Client: The target is ubiquitin-conjugating enzyme E2 1: MTTPSRRRLMRDFKKLQEDPPAGVSGAPTEDNILTWEAIIFGPQETPFEDGTFKLSLEFTEEYPNKPPTVKFISKMFHPNVYADGSICLDILQNRWSPTYDVAAILTSIQSLLDEPNPNSPANSLAAQLYQENRREYEKRVQQIVEQSWLNFGENEGDAVLKDDVEIEEIAAPGANDADDDRMDEGASGSNA

The starting minibinder is: FEEELREMYRKMREVEPKNFQRVMRELYELFKRMKRAGLDLPEELRELFRERKMDFLEWYFSQ

Here is the predicted structure of the unmutated complex.
Amino acid sequence: MTTPSRRRLMRDFKKLQEDPPAGVSGAPTEDNILTWEAIIFGPQETPFEDGTFKLSLEFTEEYPNKPPTVKFISKMFHPNVYADGSICLDILQNRWSPTYDVAAILTSIQSLLDEPNPNSPANSLAAQLYQENRREYEKRVQQIVEQSWLNFGENEGDAVLKDDVEIEEIAAPGANDADDDRMDEGASGSNA
Amino acid sequence: FEEELREMYRKMREVEPKNFQRVMRELYELFKRMKRAGLDLPEELRELFRERKMDFLEWYFSQ
């Protein structure tokens, strides 16, 4: 059964496919249109350049009246990102507007990587280094960028991603092989 | 590194999106060894990498 939130998310997904913003994209997981996976590439000429960062977005049936919960799955080092990947960003909190869609959310997070907000420190060491020792900040960010190439969605147990080379058909967990998010894959013979 | 770089250029030009993650892992290992030797990836390879990343995103999320 289709709800208003689910219809809005289908429109958001079509917009991402038809007019993709540079360096970001996302899709609902195979089994739940309310749970999405996204990838953001770090912007050029920033310390995050070439980073490949995986995020999760969890929506409720109150979307778009309420924002999703968004977390970095890839390990991150940024003044406005908590250790668990949660993001301190005003449009995801008190400045949310129902006019924002998934493309806007993702591009705002990408811009946040380039422009940390000093008023929302979520990682005090990153915030301190950004302000007081930019060289060390960038060194730590570079380590995270390199780690992002090995770890598409698993921050713990870096070795786990080696098995992730089964990218022939099965994208990241929840990505589909032919149809998007149909729950009738109960037989699971195709890819799960 | 010259031979490994040449092979990486070939792989990047020829990689299909579904295999990009594997090639990206190989690039990462080359990059680590080059950084240990005080070198960075050539700009031409970085540009090709950016182009392949866009192809990968399109494929990954539009199946």

Consultant: All structures and outcomes here are predictions, not measurements, and real binding may differ.

Client: Binder F31 touches target E146, and binder R50 forms a salt bridge with target E49. Would you expect F31Y with R50P to help this binder engage the target?

Consultant: No, they should hinder engagement. The variant cannot be placed reliably on the target. Proline probably disrupts helix 3, though the two substitutions' effects can't be separated.

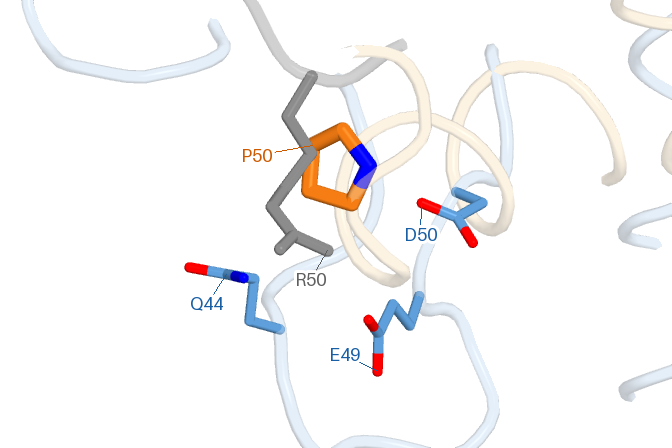
R50P overlaid on the earlier pose, with the old side chain gray, the new one orange, and target Q44, E49 and D50 blue. Only one of the repeated predictions is pictured each time, with dashes for its possible hydrogen bonds; the text follows the consensus of the predictions, so the two can differ.

Client: F61, in binder helix 3, lies across target strand residues S25 to A27 and E37 to I39. Would you expect F61R to loosen the binder's hold?

Consultant: Yes, the predicted hold loosens, and no dependable binding arrangement emerges. A flexible, charged arginine is probably a poor replacement for a flat ring on this surface.

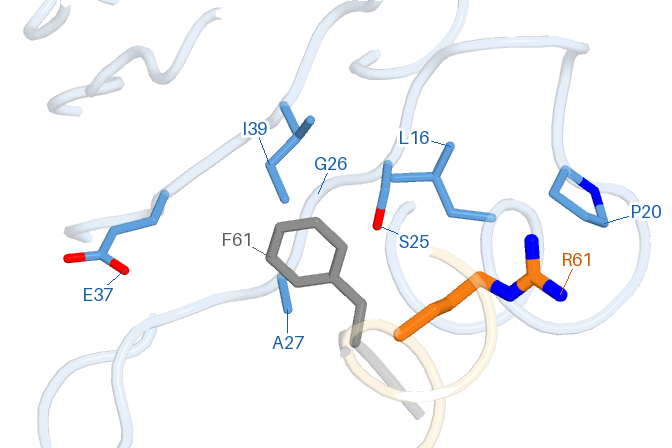
F61R with target S25, G26, A27, E37 and I39.

Client: Does F31K, replacing the helix 2 ring beside target E146, compromise recognition?

Consultant: No, predicted recognition improves greatly, making this the best design so far. The binder shifts, and its K31 forms salt bridges with target E49 and D50, suggesting that positive charge suits this acidic patch. Binder F20 and Q21 gain contacts with target F41 and T52, respectively. Contacts with target L150 disappear, as does binder R46's bridge to target D50.

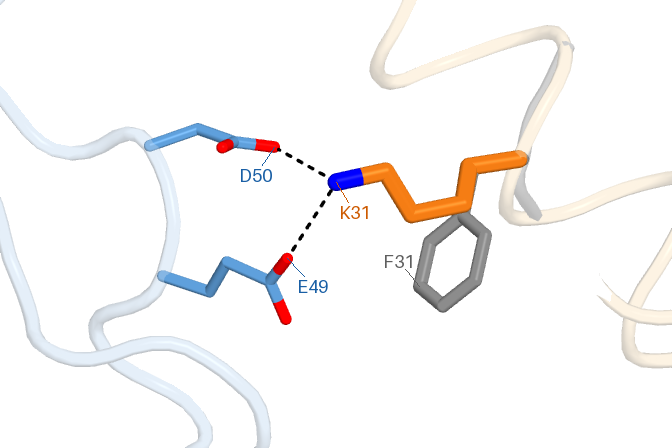
F31K with target E49 and D50, the old binder overlaid on the new pose.

Client: In that design, Q21 hydrogen-bonds to target T52 and touches W149 and F152. Binder Y60 hydrogen-bonds to target E37 and K54 and touches I39 and F152. Should Q21E with Y60L help engagement?

Consultant: No, they should hinder it severely. Binder E21 keeps target F152 and bonds to the G153 backbone, while binder L60 touches only target I39. Binder M24 also loses target F41 and D50. Charge beside aromatic residues, reduced coverage by leucine, or both could be responsible.

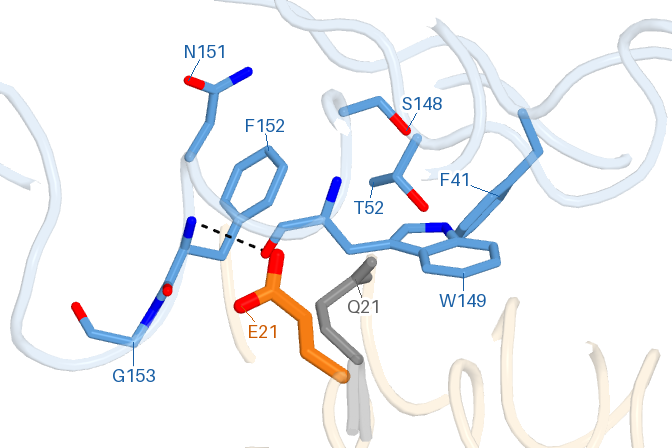
Q21E with target T52, W149, F152 and G153.

Client: Binder M24 sits against target F41, D50 and W149, while binder R50 only grazes target Q44. Would M24L with R50E loosen the hold?

Consultant: No, the modelled hold tightens, and both carry forward. Binder L24 keeps the same neighbors and binder E50 hydrogen-bonds to target Q44, though binder Y28 loses target E146. Leucine may fill the space with less flexibility, or the new bond may help; neither is assessed alone.

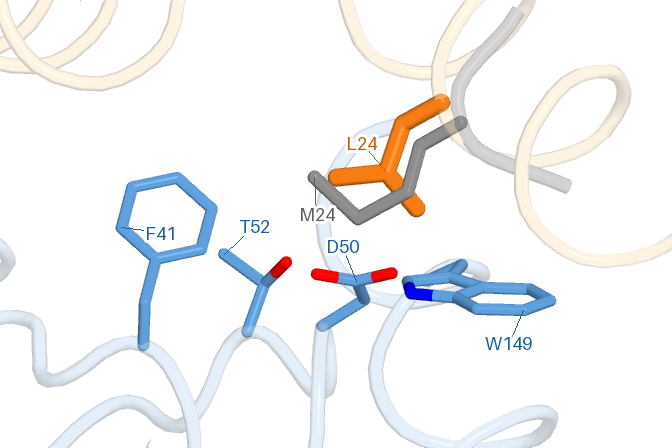
M24L with target F41, D50, T52 and W149.

Client: Binder L57 nestles among target G23, V24, S25, I39 and F41, next to binder F61 on the strands. Does L57M with F61T compromise recognition?

Consultant: Yes, predicted recognition is badly compromised. Binder M57 loses target I39, and binder T61 reaches only target S25 and A27. Binder K53 and M54 lose contacts too. Threonine seems too small to cover the strands, although methionine may share the blame.

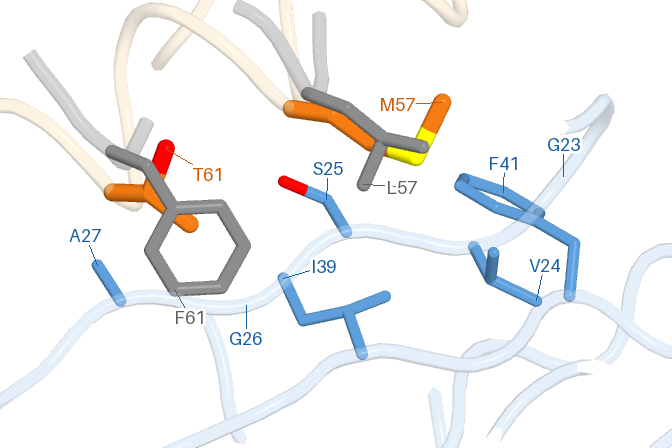
L57M and F61T with target G23 to A27, I39 and F41.

Client: Binder F20 and F56 both touch target F41, and the latter also meets target F152. Would you expect F20I with F56M to help engagement?

Consultant: No, engagement should suffer greatly. Binder M56 keeps both partners, but I20 has no lasting contact. Binder L24 loses target W149, and binder Y28 loses target V145. One or both rings may be needed to enclose target F41.

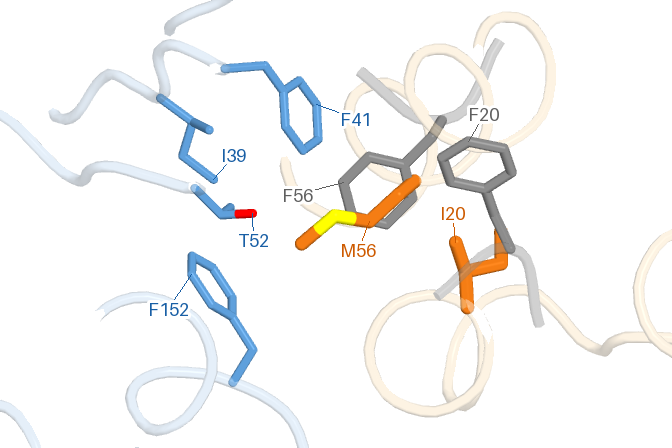
F20I and F56M with target I39, F41, T52 and F152.

Client: Binder Y28 rests against Q142, V145 and W149 on a target helix. Would Y28I loosen the hold?

Consultant: Yes, it is predicted to loosen. Binder I28 touches target D50 and W149, and binder Q21 loses target T52. The shorter, branched side chain probably cannot span the target helix as tyrosine does.

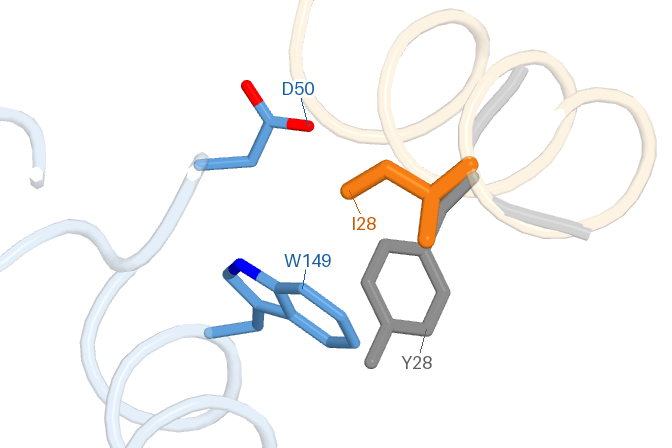
Y28I with target D50 and W149, the old binder overlaid on the new pose.

Client: Binder L24 contacts target F41, D50 and W149, while binder F61 covers the strands. Does L24Y with F61I compromise recognition?

Consultant: Yes, computed recognition falls sharply. Binder Y24 keeps those neighbors and adds a hydrogen bond to the target D50 backbone, but binder I61 touches only target Q17 and G26. Other contacts come and go. Lost strand coverage is a plausible cause, though the bulkier tyrosine may contribute.

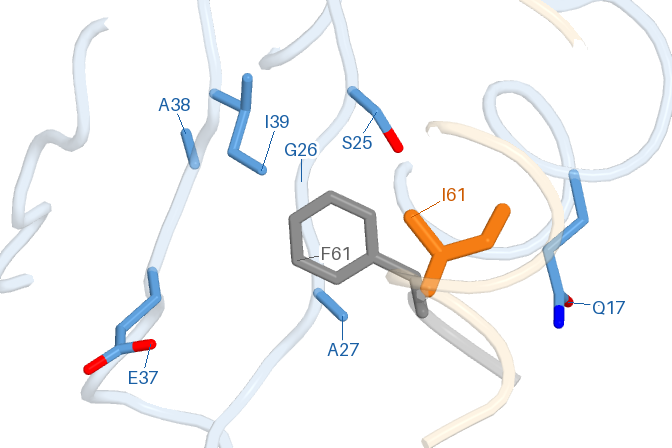
F61I with target Q17, S25 to A27 and E37 to I39.

Client: Binder K53 leans on target F41 and forms a salt bridge with target D50. Should K53W help engagement?

Consultant: No, it should be a major hindrance. Binder W53 touches target G23 and F41, but the bridge is gone, along with binder F20's contact with target F41 and binder E50's bond to target Q44. New contacts elsewhere apparently cannot replace lysine's slim shape and positive charge.

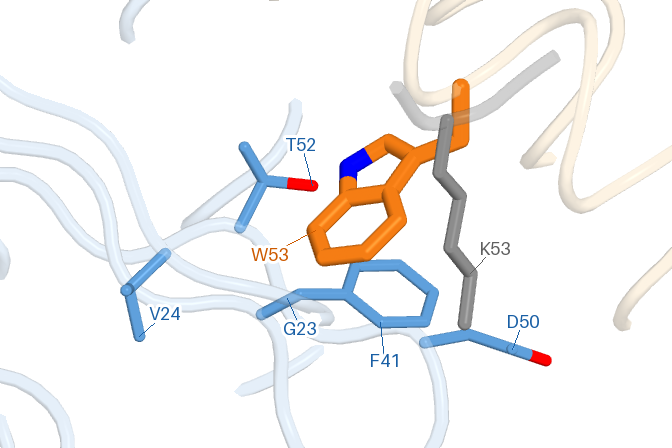
K53W with target G23, F41 and D50.

Client: Binder Y28 meets target Q142, V145 and W149, and binder E50 bonds to target Q44. Would Y28K with E50D loosen the hold?

Consultant: Yes, a looser hold is expected. The binder's new aspartate preserves that bond. Binder K28 hydrogen-bonds to target Q142 and retains W149 but loses V145. The missing ring is the likelier cause, though this pair doesn't isolate it.

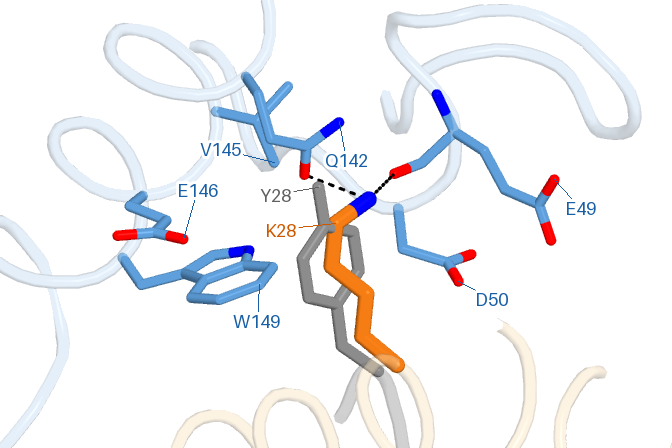
Y28K with target Q142, V145, E146 and W149.

Client: Binder Q21 hydrogen-bonds to target T52 and touches F152, while binder F49 adjoins target D50. Does Q21I with F49V compromise recognition?

Consultant: No, predicted recognition improves, and this becomes the best design so far. Binder I21 fits against target T52, W149 and F152, whereas binder V49 makes no consistent contact. Binder Y28 regains target E146, and binder L24 loses target W149. Nonpolar isoleucine plausibly suits the aromatic patch, but the gain belongs to the pair.

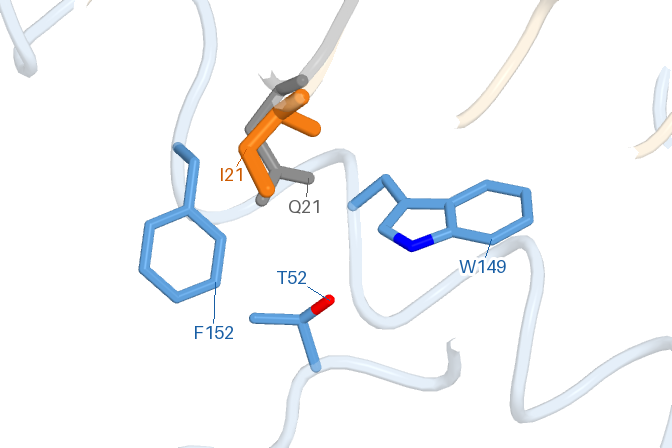
Q21I with target T52, W149 and F152, the old binder overlaid on the new pose.

Client: Binder K18 and R36, in helix 2, have no regular target partners. Would you expect K18E with R36E to help engagement?

Consultant: No, modelled engagement seems unaffected, so neither is kept. Neither glutamate finds a stable partner, which probably explains why reversing the charges matters little.

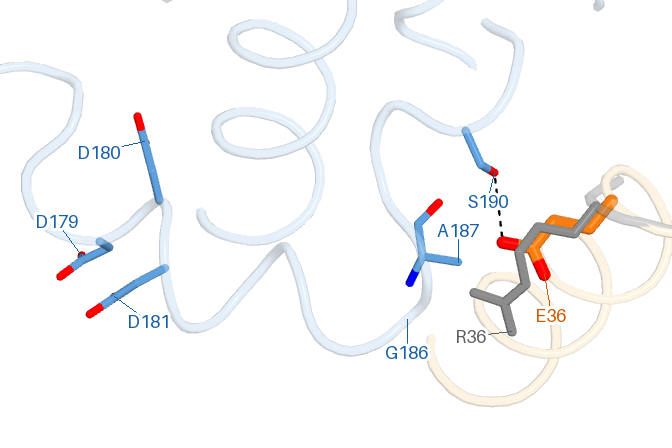
R36E with target D179, D180 and D181.

Client: Binder R22, like R36, lacks a persistent target contact. Would R22P with R36H loosen the hold?

Consultant: No, the predicted hold is essentially unchanged, and the pair is not adopted. Neither new residue settles against the target. Proline usually strains a helix, and the contacts don't explain its tolerance here.

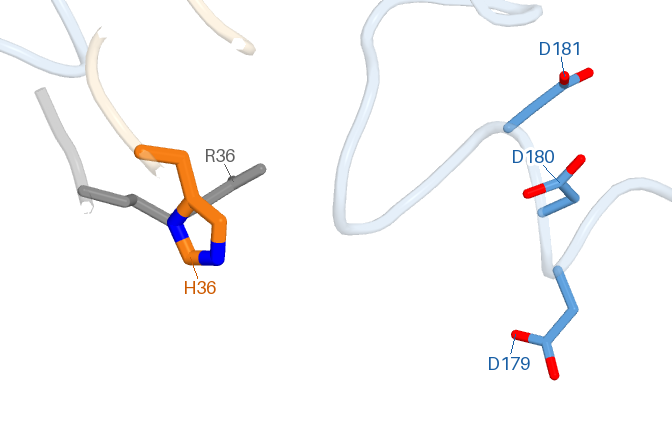
R36H with target D179, D180 and D181.

Client: Binder Y60 hydrogen-bonds to target E37 and touches I39 and F152, while binder K18 has no fixed partner. Does K18E with Y60M compromise recognition?

Consultant: No, recognition looks unaffected in the prediction, and the best design so far stands. Binder E18 remains unengaged, and binder M60 keeps target I39 and F152 while losing E37. Nonpolar contact may matter more here than the hydrogen bond.

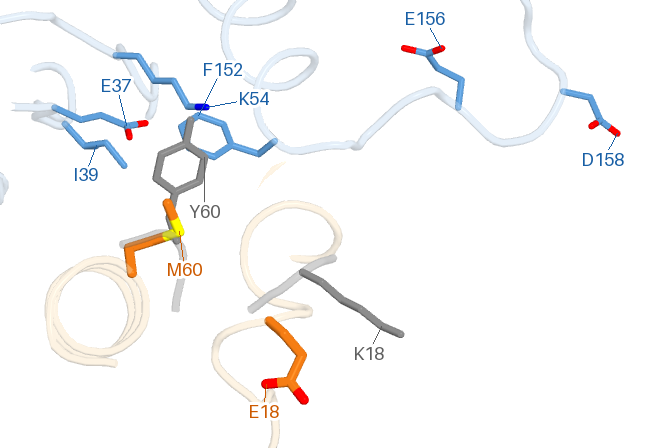
Y60M and K18E with target E37, I39, K54 and F152.

Client: Binder M54 touches P20 and A22 in a target loop. Should M54E help engagement?

Consultant: No, expected engagement is about the same, so it isn't retained. Binder E54 keeps target A22 and trades P20 for a hydrogen bond to the G23 backbone, perhaps an even exchange.

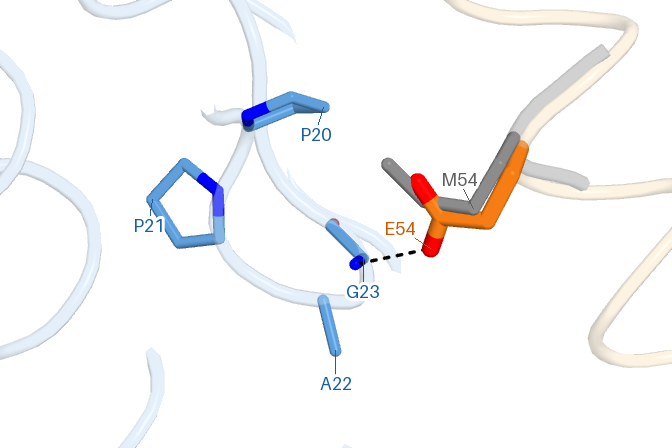
M54E with target P20, P21, A22 and G23.

Client: Which design is best overall?

Consultant: The one carrying Q21I, M24L, F31K, F49V and R50E. It is predicted to bind far better than the start, with a confidently modelled interface: FEEELREMYRKMREVEPKNFIRVLRELYELKKRMKRAGLDLPEELRELVEERKMDFLEWYFSQ

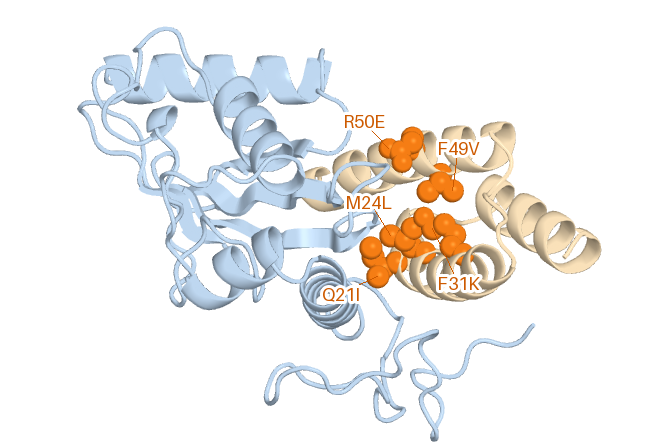
The final complex, with the target pale blue, the binder pale orange, and side chains that differ from the start as orange spheres.

Client: What does this target want from a binder?

Consultant: The predictions favor broad nonpolar coverage with positive charge alongside. On binder helix 3, they favor aromatic F61 and aliphatic L57 over the target strands around S25 and I39. Binder F20 and F56 supply rings around target F41, although the evidence for binder positions 20, 56 and 57 comes only from paired substitutions. On helix 2, aromatic Y28 suits the target helix around V145 and W149. Aliphatic I21 and L24, and E50 on helix 3, each belong to a favorable pair. Binder K31 and K53 complement the target's acidic E49 and D50 patch, and single substitutions strongly support both.

Binder positions 18, 22, 36 and 54 appear tolerant, and position 60 accepts methionine. The predictions argue against removing the binder's rings at 28 or 61, replacing K53 with a bulky neutral residue and, less certainly, putting negative charge at 21 or proline at 50.